# Editing a minibinder against a corrinoid adenosyltransferase

A phenylalanine on a target loop marks one side of this site, with helices bearing hydrophobic side chains and arginines alongside. The target is a corrinoid adenosyltransferase from the Parcubacteria group, and the binder has three helices and 63 residues. All structures and binding outcomes here are computational estimates, and none has been measured.

Target sequence: MYWTGKGDDGRTKLYNSPAGCRIPKSSRIVEALGSLDEVNSYLGLAKALSREQKLDLESFVNFLQEQLFILQAELAGAEKTVTKESLRKMESELYIFSQKIPQIKSFSIPGGTVLSAHFDVARTMARRAEREIVALRDDKEKALGEKSYAFLNRLSSACFILARYVNSVLGVSEAAPKYDA

Starting binder: DDDDDGDDEDDKAAAYDAAKEVQRRLGRKFSSEERQEVMQFFMRFDGNLDLAYEIFKLYLEEQ

Predicted starting complex, target first:
């Protein structure tokens, strides 16, 4: 937890705020924190569902959630940021997933499984969070480290390929066993 | 975002442009196979050119 969450009066205290300071320090920073929290929580939902469907995604989703916690802390004022090593790990994992899906001829998204739909929702949430955080930088309200913006940029793409991967694995599994029955 | 509307010809054109930009960034000509790989990374990652570029560098390291 990188901010107190006490704010029944519509005000909140950010991490490292001066003692006794309870103001709407920037409703836009609080909105962005909420958007990151939504993405993080929603990935938790997708992770739980992937576990129930016996897909080996938990380690990678945990990694994404850990980076999201770093972003939330950084946005809230902590001295944390996404590292080059974390981006390299993300890229390596995404490369592996890209080798596991069929060739894509167009950007059309076919109807998919419930889990893939959840990853597609997470994708749109990630894109919204990215826009909010980039706006904070562009308006000079808050800047994150360069690698943190790179992670945000790649997060929606990670959700995109996870949705495609899930469809490939679950759709192929469902289709192939039908012939054996 | 506008490129994710499902038009096969428009998607192919965007992917070709992405391959040209990745080629420009790396400063070398690509084989037909390498161009196809960049196009596939671009499409597999929701039209994210910067990510496609980084992933293609990993592909080249592996061969």
């Amino acid at each position: 937890m990188y901010w107190t969450g006490k704010g029944d009066d519509g005000r909140t205290k950010l991490y490292n705020s001066p003692a006794g300071c309870r103001i709407p320090k920037s409703s836009r920073i609080v909105e962005a924190l909420g958007s990151l929290d939504e993405v993080n929580s929603y990935l938790g939902l997708a992770k739980a569902l992937s576990r129930e469907q016996k897909l080996d995604l938990e380690s990678f989703v945990n990694f994404l959630q850990e980076q999201l916690f770093i972003l939330q802390a950084e946005l809230a004022g902590a001295e944390k940021t996404v590292t080059k090593e974390s981006l390299r790990k993300m890229e390596s994992e995404l490369y592996i997933f890209s080798q596991k899906i069929p060739q894509i001829k167009s950007f059309s998204i076919p109807g998919g499984t419930v889990l893939s739909a959840h990853f597609d929702v997470a994708r749109t949430m990630a894109r919204r969070a990215e826009r909010e955080i980039v706006a904070l930088r562009d308006d000079k309200e808050k800047a994150l480290g360069e690698k943190s913006y790179a992670f945000l940029n790649r997060l929606s793409s990670a959700c995109f390929i996870l949705a495609r991967y899930v469809n490939s694995v679950l759709g192929v599994s469902e289709a192939a066993p039908k012939y054996d029955a | 975002d506008d490129d994710d509307d499902g038009d096969d010809e428009d998607d192919k054109a965007a992917a070709y442009d992405a391959a040209k930009e990745v080629q420009r960034r790396l400063g070398r000509k690509f084989s037909s196979e390498e161009r196809q790989e960049v196009m596939q990374f671009f499409m597999r990652f929701d039209g994210n050119l910067d990510l496609a570029y980084e992933i293609f560098k990993l592909y080249l390291e592996e061969q």

Edits always refer to the binder, while residues numbered above 63 belong to the target.

## D46L+L51F+E54D+E61D

True or false: D46L+L51F+E54D+E61D strengthens predicted binding. False; it gets much weaker, and no reliable pose emerges. In the starting design, loop residue Asp46 forms a salt bridge with the target's Arg123, which leucine cannot do. Phenylalanine may also crowd the place where Leu51 meets Leu94 and Arg154. The shortened acidic side chains on the third helix cannot be judged separately.

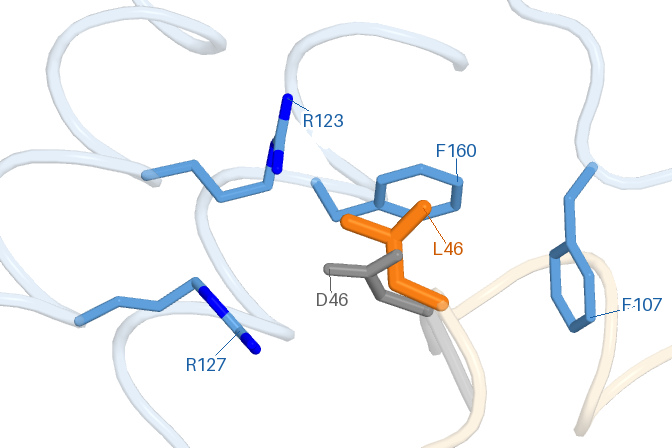
D46L, laid onto the earlier pose near Arg123, Arg127 and Phe160, with the old side chain gray, the new one orange and target residues blue. Each close-up shows one of several predicted models, with close polar atoms joined by dashes; only those that persist from model to model count as bonds in the text.

## D11S+R44F+D46I+L51E

Would you expect D11S+R44F+D46I+L51E to destabilise the complex? Yes, it is predicted to be severely destabilised, with no dependable placement. Asp11 and Arg44 normally hydrogen-bond to the target backbone at Phe107 and Ile101. Phenylalanine has no side-chain donor, isoleucine cannot pair with Arg123, and Glu51 would bring charge against Leu94. Any of these could contribute.

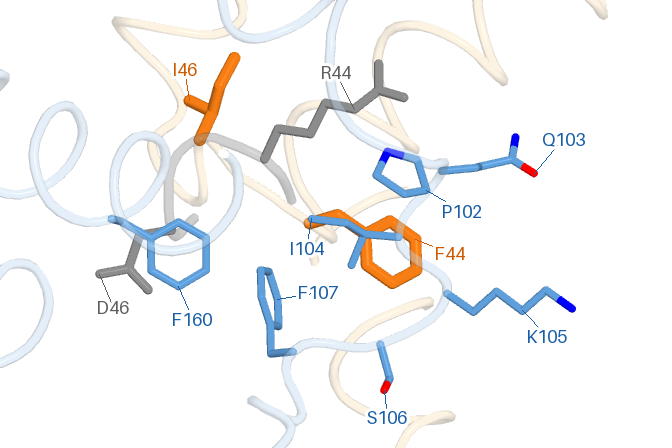
R44F and D46I, laid onto the earlier pose near target Ile104, Phe107 and Phe160.

## G6S+D11E+M43Q+L51M

Relative to the best design so far, would G6S+D11E+M43Q+L51M be expected to raise or lower binding? Lower it, most likely, and the pose is uncertain. Met43, on the second helix, lies along the target loop from Ile104 to Phe107, where polar glutamine may fit less well. Longer side chains could also disturb the contacts of Asp11 and Leu51. Gly6 has no steady partner.

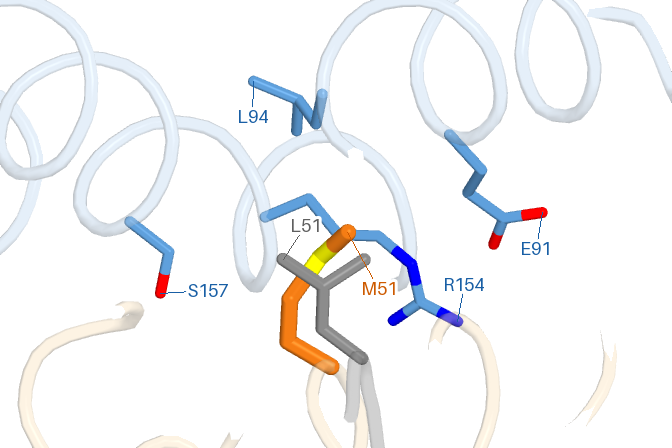
L51M beside target Glu91, Leu94, Arg154 and Ser157.

## Q40V+F41Y+R44L+D46I

Should Q40V+F41Y+R44L+D46I be considered a downgrade? Yes, a large predicted downgrade, without a trustworthy pose. Gln40 and Arg44 hydrogen-bond to the target backbone at Ile104 and Ile101, and Asp46 pairs with Arg123. Their nonpolar replacements can do none of this, which plausibly explains the result. Tyr41 also adds a hydroxyl to a ring that rests against Tyr95 and Ser98.

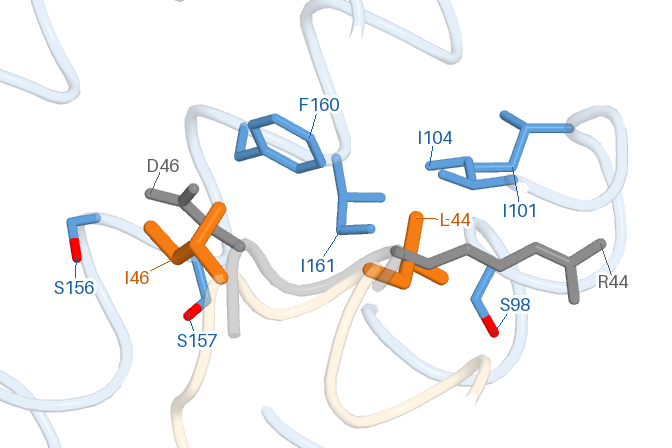
R44L and D46I near target Ser98, Ile101, Ile104 and Phe160.

## D3L+D4F+Q40Y+Y59V

True or false: D3L+D4F+Q40Y+Y59V improves predicted binding. False; it falls sharply, and the binder cannot be placed with confidence. Asp3 and Asp4 have no lasting target contacts, so suspicion falls on the other edits. Tyrosine replaces the amide that reaches Ile104's backbone, and valine removes the third-helix ring that meets Tyr95.

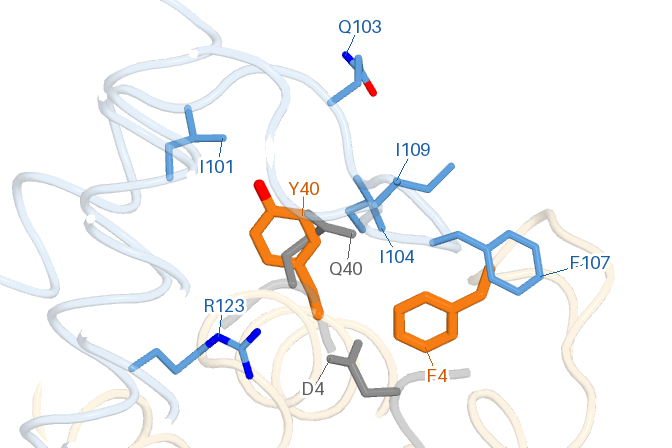
Q40Y and D4F with target Gln103, Ile104, Phe107 and Arg123.

## F41N+F42M+F45H

Would you expect F41N+F42M+F45H to destabilise the complex? Yes, markedly so in the prediction, which finds no convincing pose. All three phenylalanines belong to the second helix. Phe41 meets the target's Tyr95 and Ser98, Phe42 meets Phe107, and Phe45 nestles among Leu94, Ser98, Ser157 and Ile161. More polar or flexible replacements probably cover this surface less well.

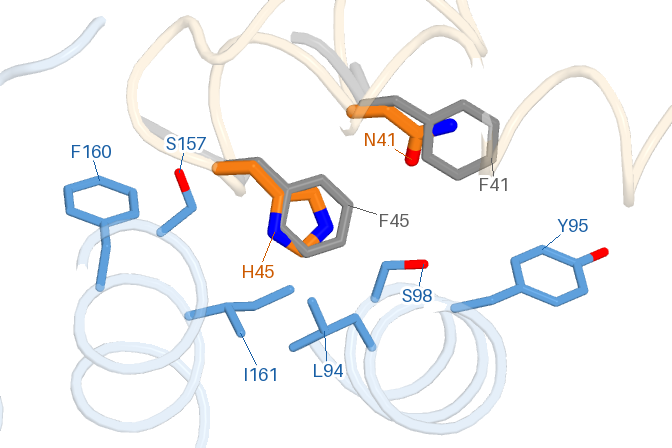
F45H and F41N, laid onto the earlier pose near target Leu94, Tyr95 and Ile161.

## F41H+F45Y+E62Q

Would F41H+F45Y+E62Q be expected to raise or lower binding? Lower it greatly, most likely, and the pose is unreliable. Both rings stay aromatic but become more polar, and a hydroxyl may sit badly near the target's Leu94 and Ile161. Glutamine could in principle keep Glu62's hydrogen bond to Tyr95, making the rings the likelier cause.

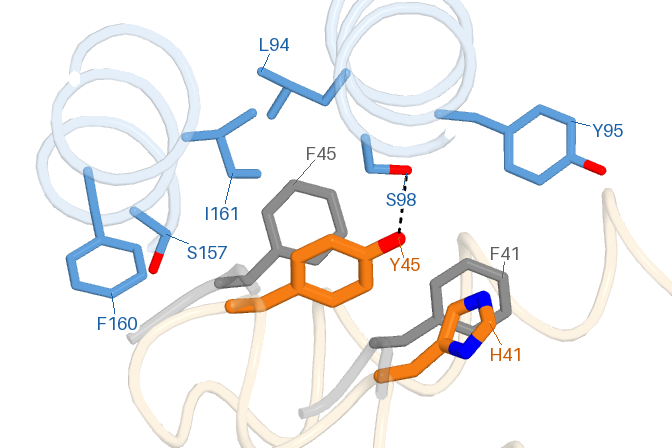
F45Y and F41H near target Leu94, Tyr95, Ser98 and Ile161.

## D4L+D8E+M43L+R44K

Is D4L+D8E+M43L+R44K a downgrade from the best design so far? No, it is a large predicted upgrade, and all four edits carry forward. Lys44 keeps arginine's packing and its hydrogen bond to the target's Ile101 backbone, and adds one to the backbone of Ser98. Leu43 retains Ile104, Lys105 and Phe107 but gives up Ser106, which the longer Glu8 now rests against. Leu4 has no steady partner. A better fit along the loop is plausible, though no edit can claim the gain alone.

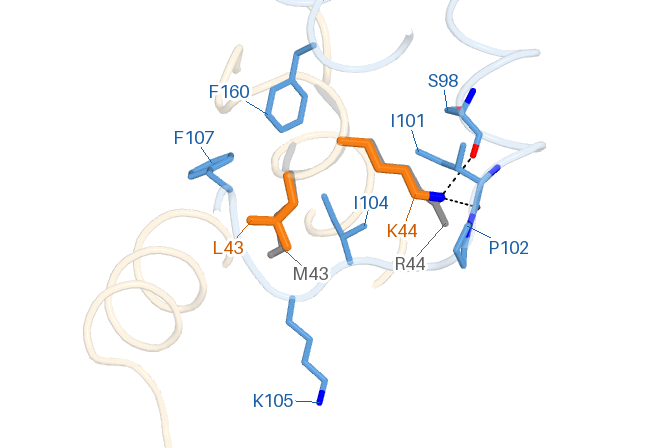
R44K and M43L beside target Ser98, Ile101, Ile104 and Phe107.

## K12Q+L26V+L58I

True or false: K12Q+L26V+L58I strengthens predicted binding. True, it improves, and this becomes the best design so far. On the first helix, Gln12 hydrogen-bonds to the target's Lys105 backbone, whereas lysine made no steady contact. Ile58 meets Glu91 and Tyr95 as leucine did, and position 26 stays out of contact. The new bond may help, and the gain comes despite Glu62 losing its hydrogen bond to Tyr95.

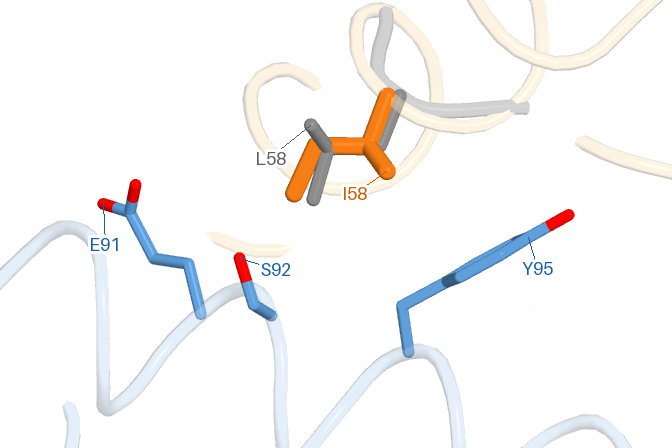
L58I beside target Glu91, Ser92 and Tyr95.

## D17R+F30L+K44R+I58V

Would you expect D17R+F30L+K44R+I58V to destabilise the complex? Yes, it is predicted to be much less stable. Arg44 keeps lysine's backbone bonds and adds one to the target's Pro102, so extra hydrogen bonds do not guarantee a gain. The smaller Val58 loses Glu91, and Ile55 loses Leu94, suggesting looser third-helix packing. Positions 17 and 30 make no steady target contact but might affect the fold.

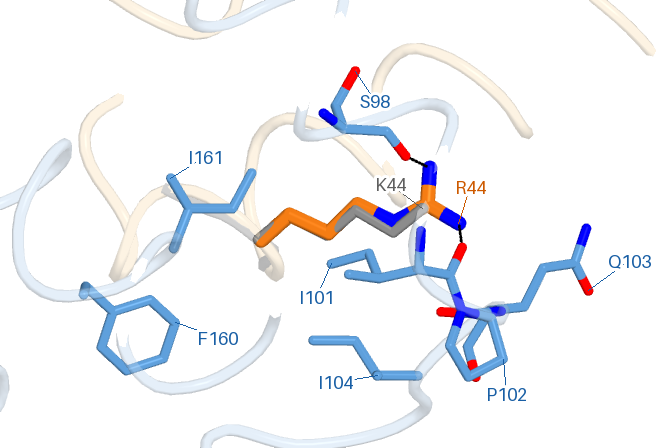
K44R beside target Ser98, Ile101, Pro102 and Ile104.

## L43V+D46E+G47F+L51D

Would L43V+D46E+G47F+L51D be expected to raise or lower binding? Lower it steeply, most likely, with no credible pose. In the best design so far, Asp46 pairs with both Arg123 and Arg127 of the target, and glutamate keeps the charge but changes the reach. Phe47 may strain the binder's loop, Asp51 would put charge beside Leu94, and Val43 offers less surface to Ile104 and Phe107.

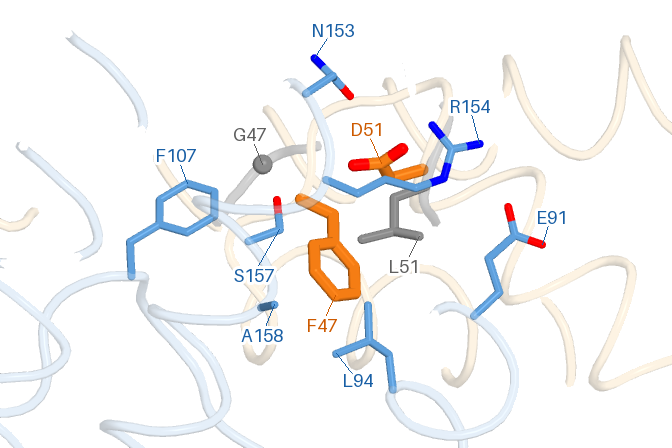
L51D and G47F, laid onto the earlier pose near target Leu94, Phe107 and Arg154.

## E8N+Q40Y+I55M

Should E8N+Q40Y+I55M count as a downgrade? Yes, a substantial one by prediction. Tyr40 still lies against the target's Gln103 and Ile104 but lacks glutamine's backbone bond, and Lys44 loses its bond to Ile101. Asn8 gives up Glu8's contact with Lys105, while Met55 keeps isoleucine's partners. New contacts from Asp10 and Asp11 to Tyr179 apparently cannot offset the looser hold on the loop.

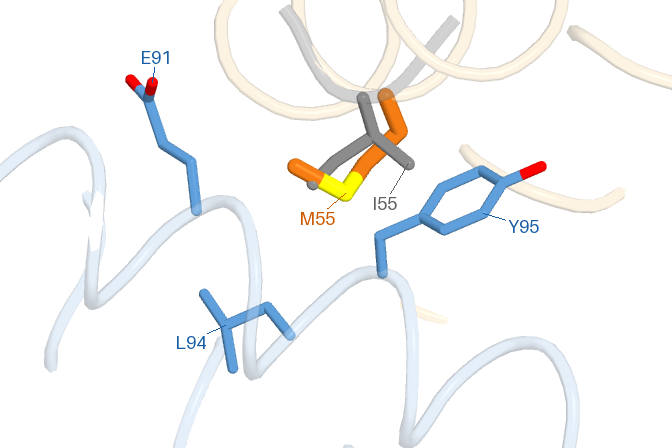
I55M beside target Glu91, Leu94 and Tyr95.

## E8A+S31T+K44R+E54R

True or false: E8A+S31T+K44R+E54R strengthens predicted binding. False; it weakens greatly. Arg54 turns a like-charge pairing with the target's Glu91 into a salt bridge, but sits near the positive Arg154. Ala8 only grazes the target loop, and Thr31 has no steady partner. Arg44 again reaches Pro102 while Ile55 loses Leu94. That repeat casts suspicion on arginine without isolating it.

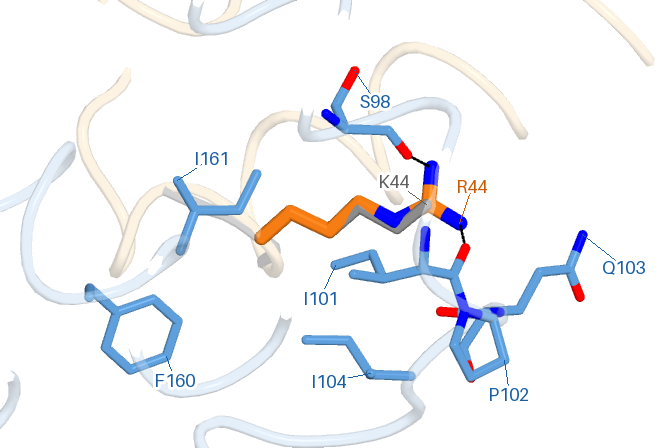
K44R near target Ser98, Ile101, Pro102 and Ile104.

## F41T+F42Q+K44I+F45Y

Would you expect F41T+F42Q+K44I+F45Y to destabilise the complex? Yes, the predicted loss is large, and no pose is dependable. Threonine and glutamine remove the rings that meet the target's Tyr95 and Phe107, and isoleucine cannot make lysine's bonds to Ser98 and Ile101. Tyr45 again brings a hydroxyl toward hydrophobic neighbours. Several losses probably combine.

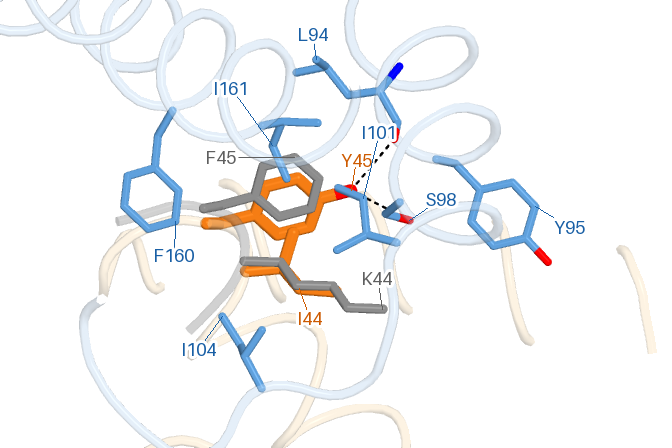
F45Y and K44I near target Leu94, Ser98, Ile101 and Ile161.

## E8S+A13R+E37K+F42Y

Would E8S+A13R+E37K+F42Y be expected to raise or lower binding? Lower it considerably, most likely. Tyr42 loses phenylalanine's contact with the target's Phe107, Ser8 falls short of Lys105, and Ile55 separates from Leu94. These losses seem to outweigh Glu62's restored hydrogen bond to Tyr95. Neither Arg13 nor Lys37 finds a steady partner, though both add positive charge to the binder.

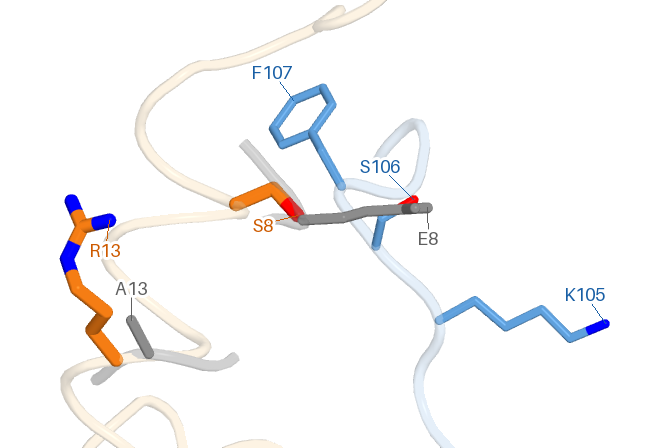
E8S and A13R near target Lys105, Ser106 and Phe107.

## E8Q+D11Y+F42Y+I55A

Is E8Q+D11Y+F42Y+I55A a downgrade from the best design so far? Yes, a predicted downgrade. Tyr11 adds packing against the target's Ile104 but forfeits aspartate's bond to the Phe107 backbone. Tyr42 again misses Phe107, Ala55 only brushes Tyr95, and Gln8 shifts from Lys105 to Ser106. Gains elsewhere may cushion the loss: Leu4 meets Tyr179, Asp7 meets Phe107, and Glu62 bonds to Tyr95.

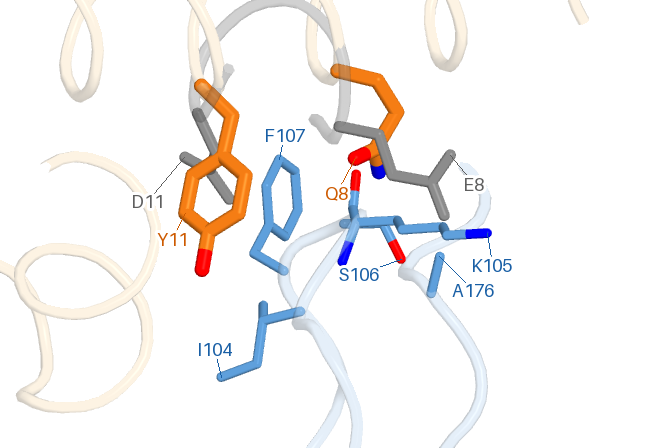
D11Y and E8Q beside target Ile104, Ser106 and Phe107.

## What this target wants from a binder

The best design overall carries D4L+D8E+K12Q+L26V+M43L+R44K+L58I. It is predicted to bind far better than the start, with a confidently modelled interface.

Final binder: DDDLDGDEEDDQAAAYDAAKEVQRRVGRKFSSEERQEVMQFFLKFDGNLDLAYEIFKIYLEEQ

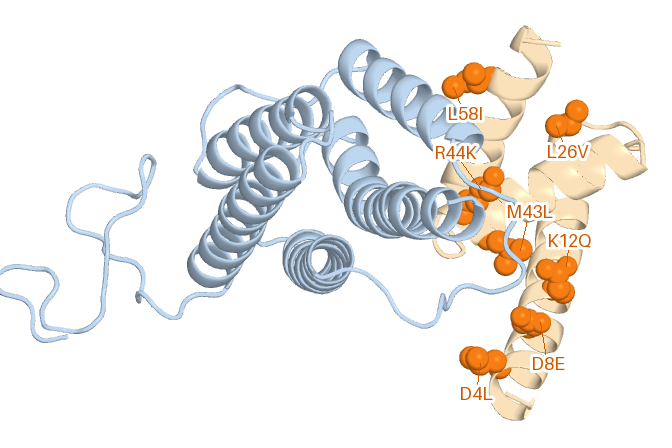
The final complex, with the target pale blue, the binder pale orange and side chains that differ from the start as orange spheres.

Every candidate combines edits, so preferences at single positions are inferences. The predictions favor a hydrophobic centre of binder residues Phe41, Phe42, Leu43 and Phe45, covering the target's Leu94, Tyr95, Ile104, Phe107 and Ile161. On the third helix, Leu51, Ile55, Ile58 and Tyr59 extend that cover along Glu91, Leu94 and Tyr95.

Around this centre, they favor polar side chains that reach the target backbone: Asp11 to Phe107, Gln12 to Lys105, Gln40 to Ile104, and Lys44 to Ser98 and Ile101. Glu8 rests on Lys105, and Asp46 supplies negative charge to Arg123 and Arg127. Asn48, never varied, hydrogen-bonds to Asn153 and Ser157.

The predictions argue against making the central phenylalanines more polar, even by one hydroxyl, putting charge at position 51, shrinking the third helix's packing residues, or trading backbone bonds and salt bridges for hydrophobic bulk.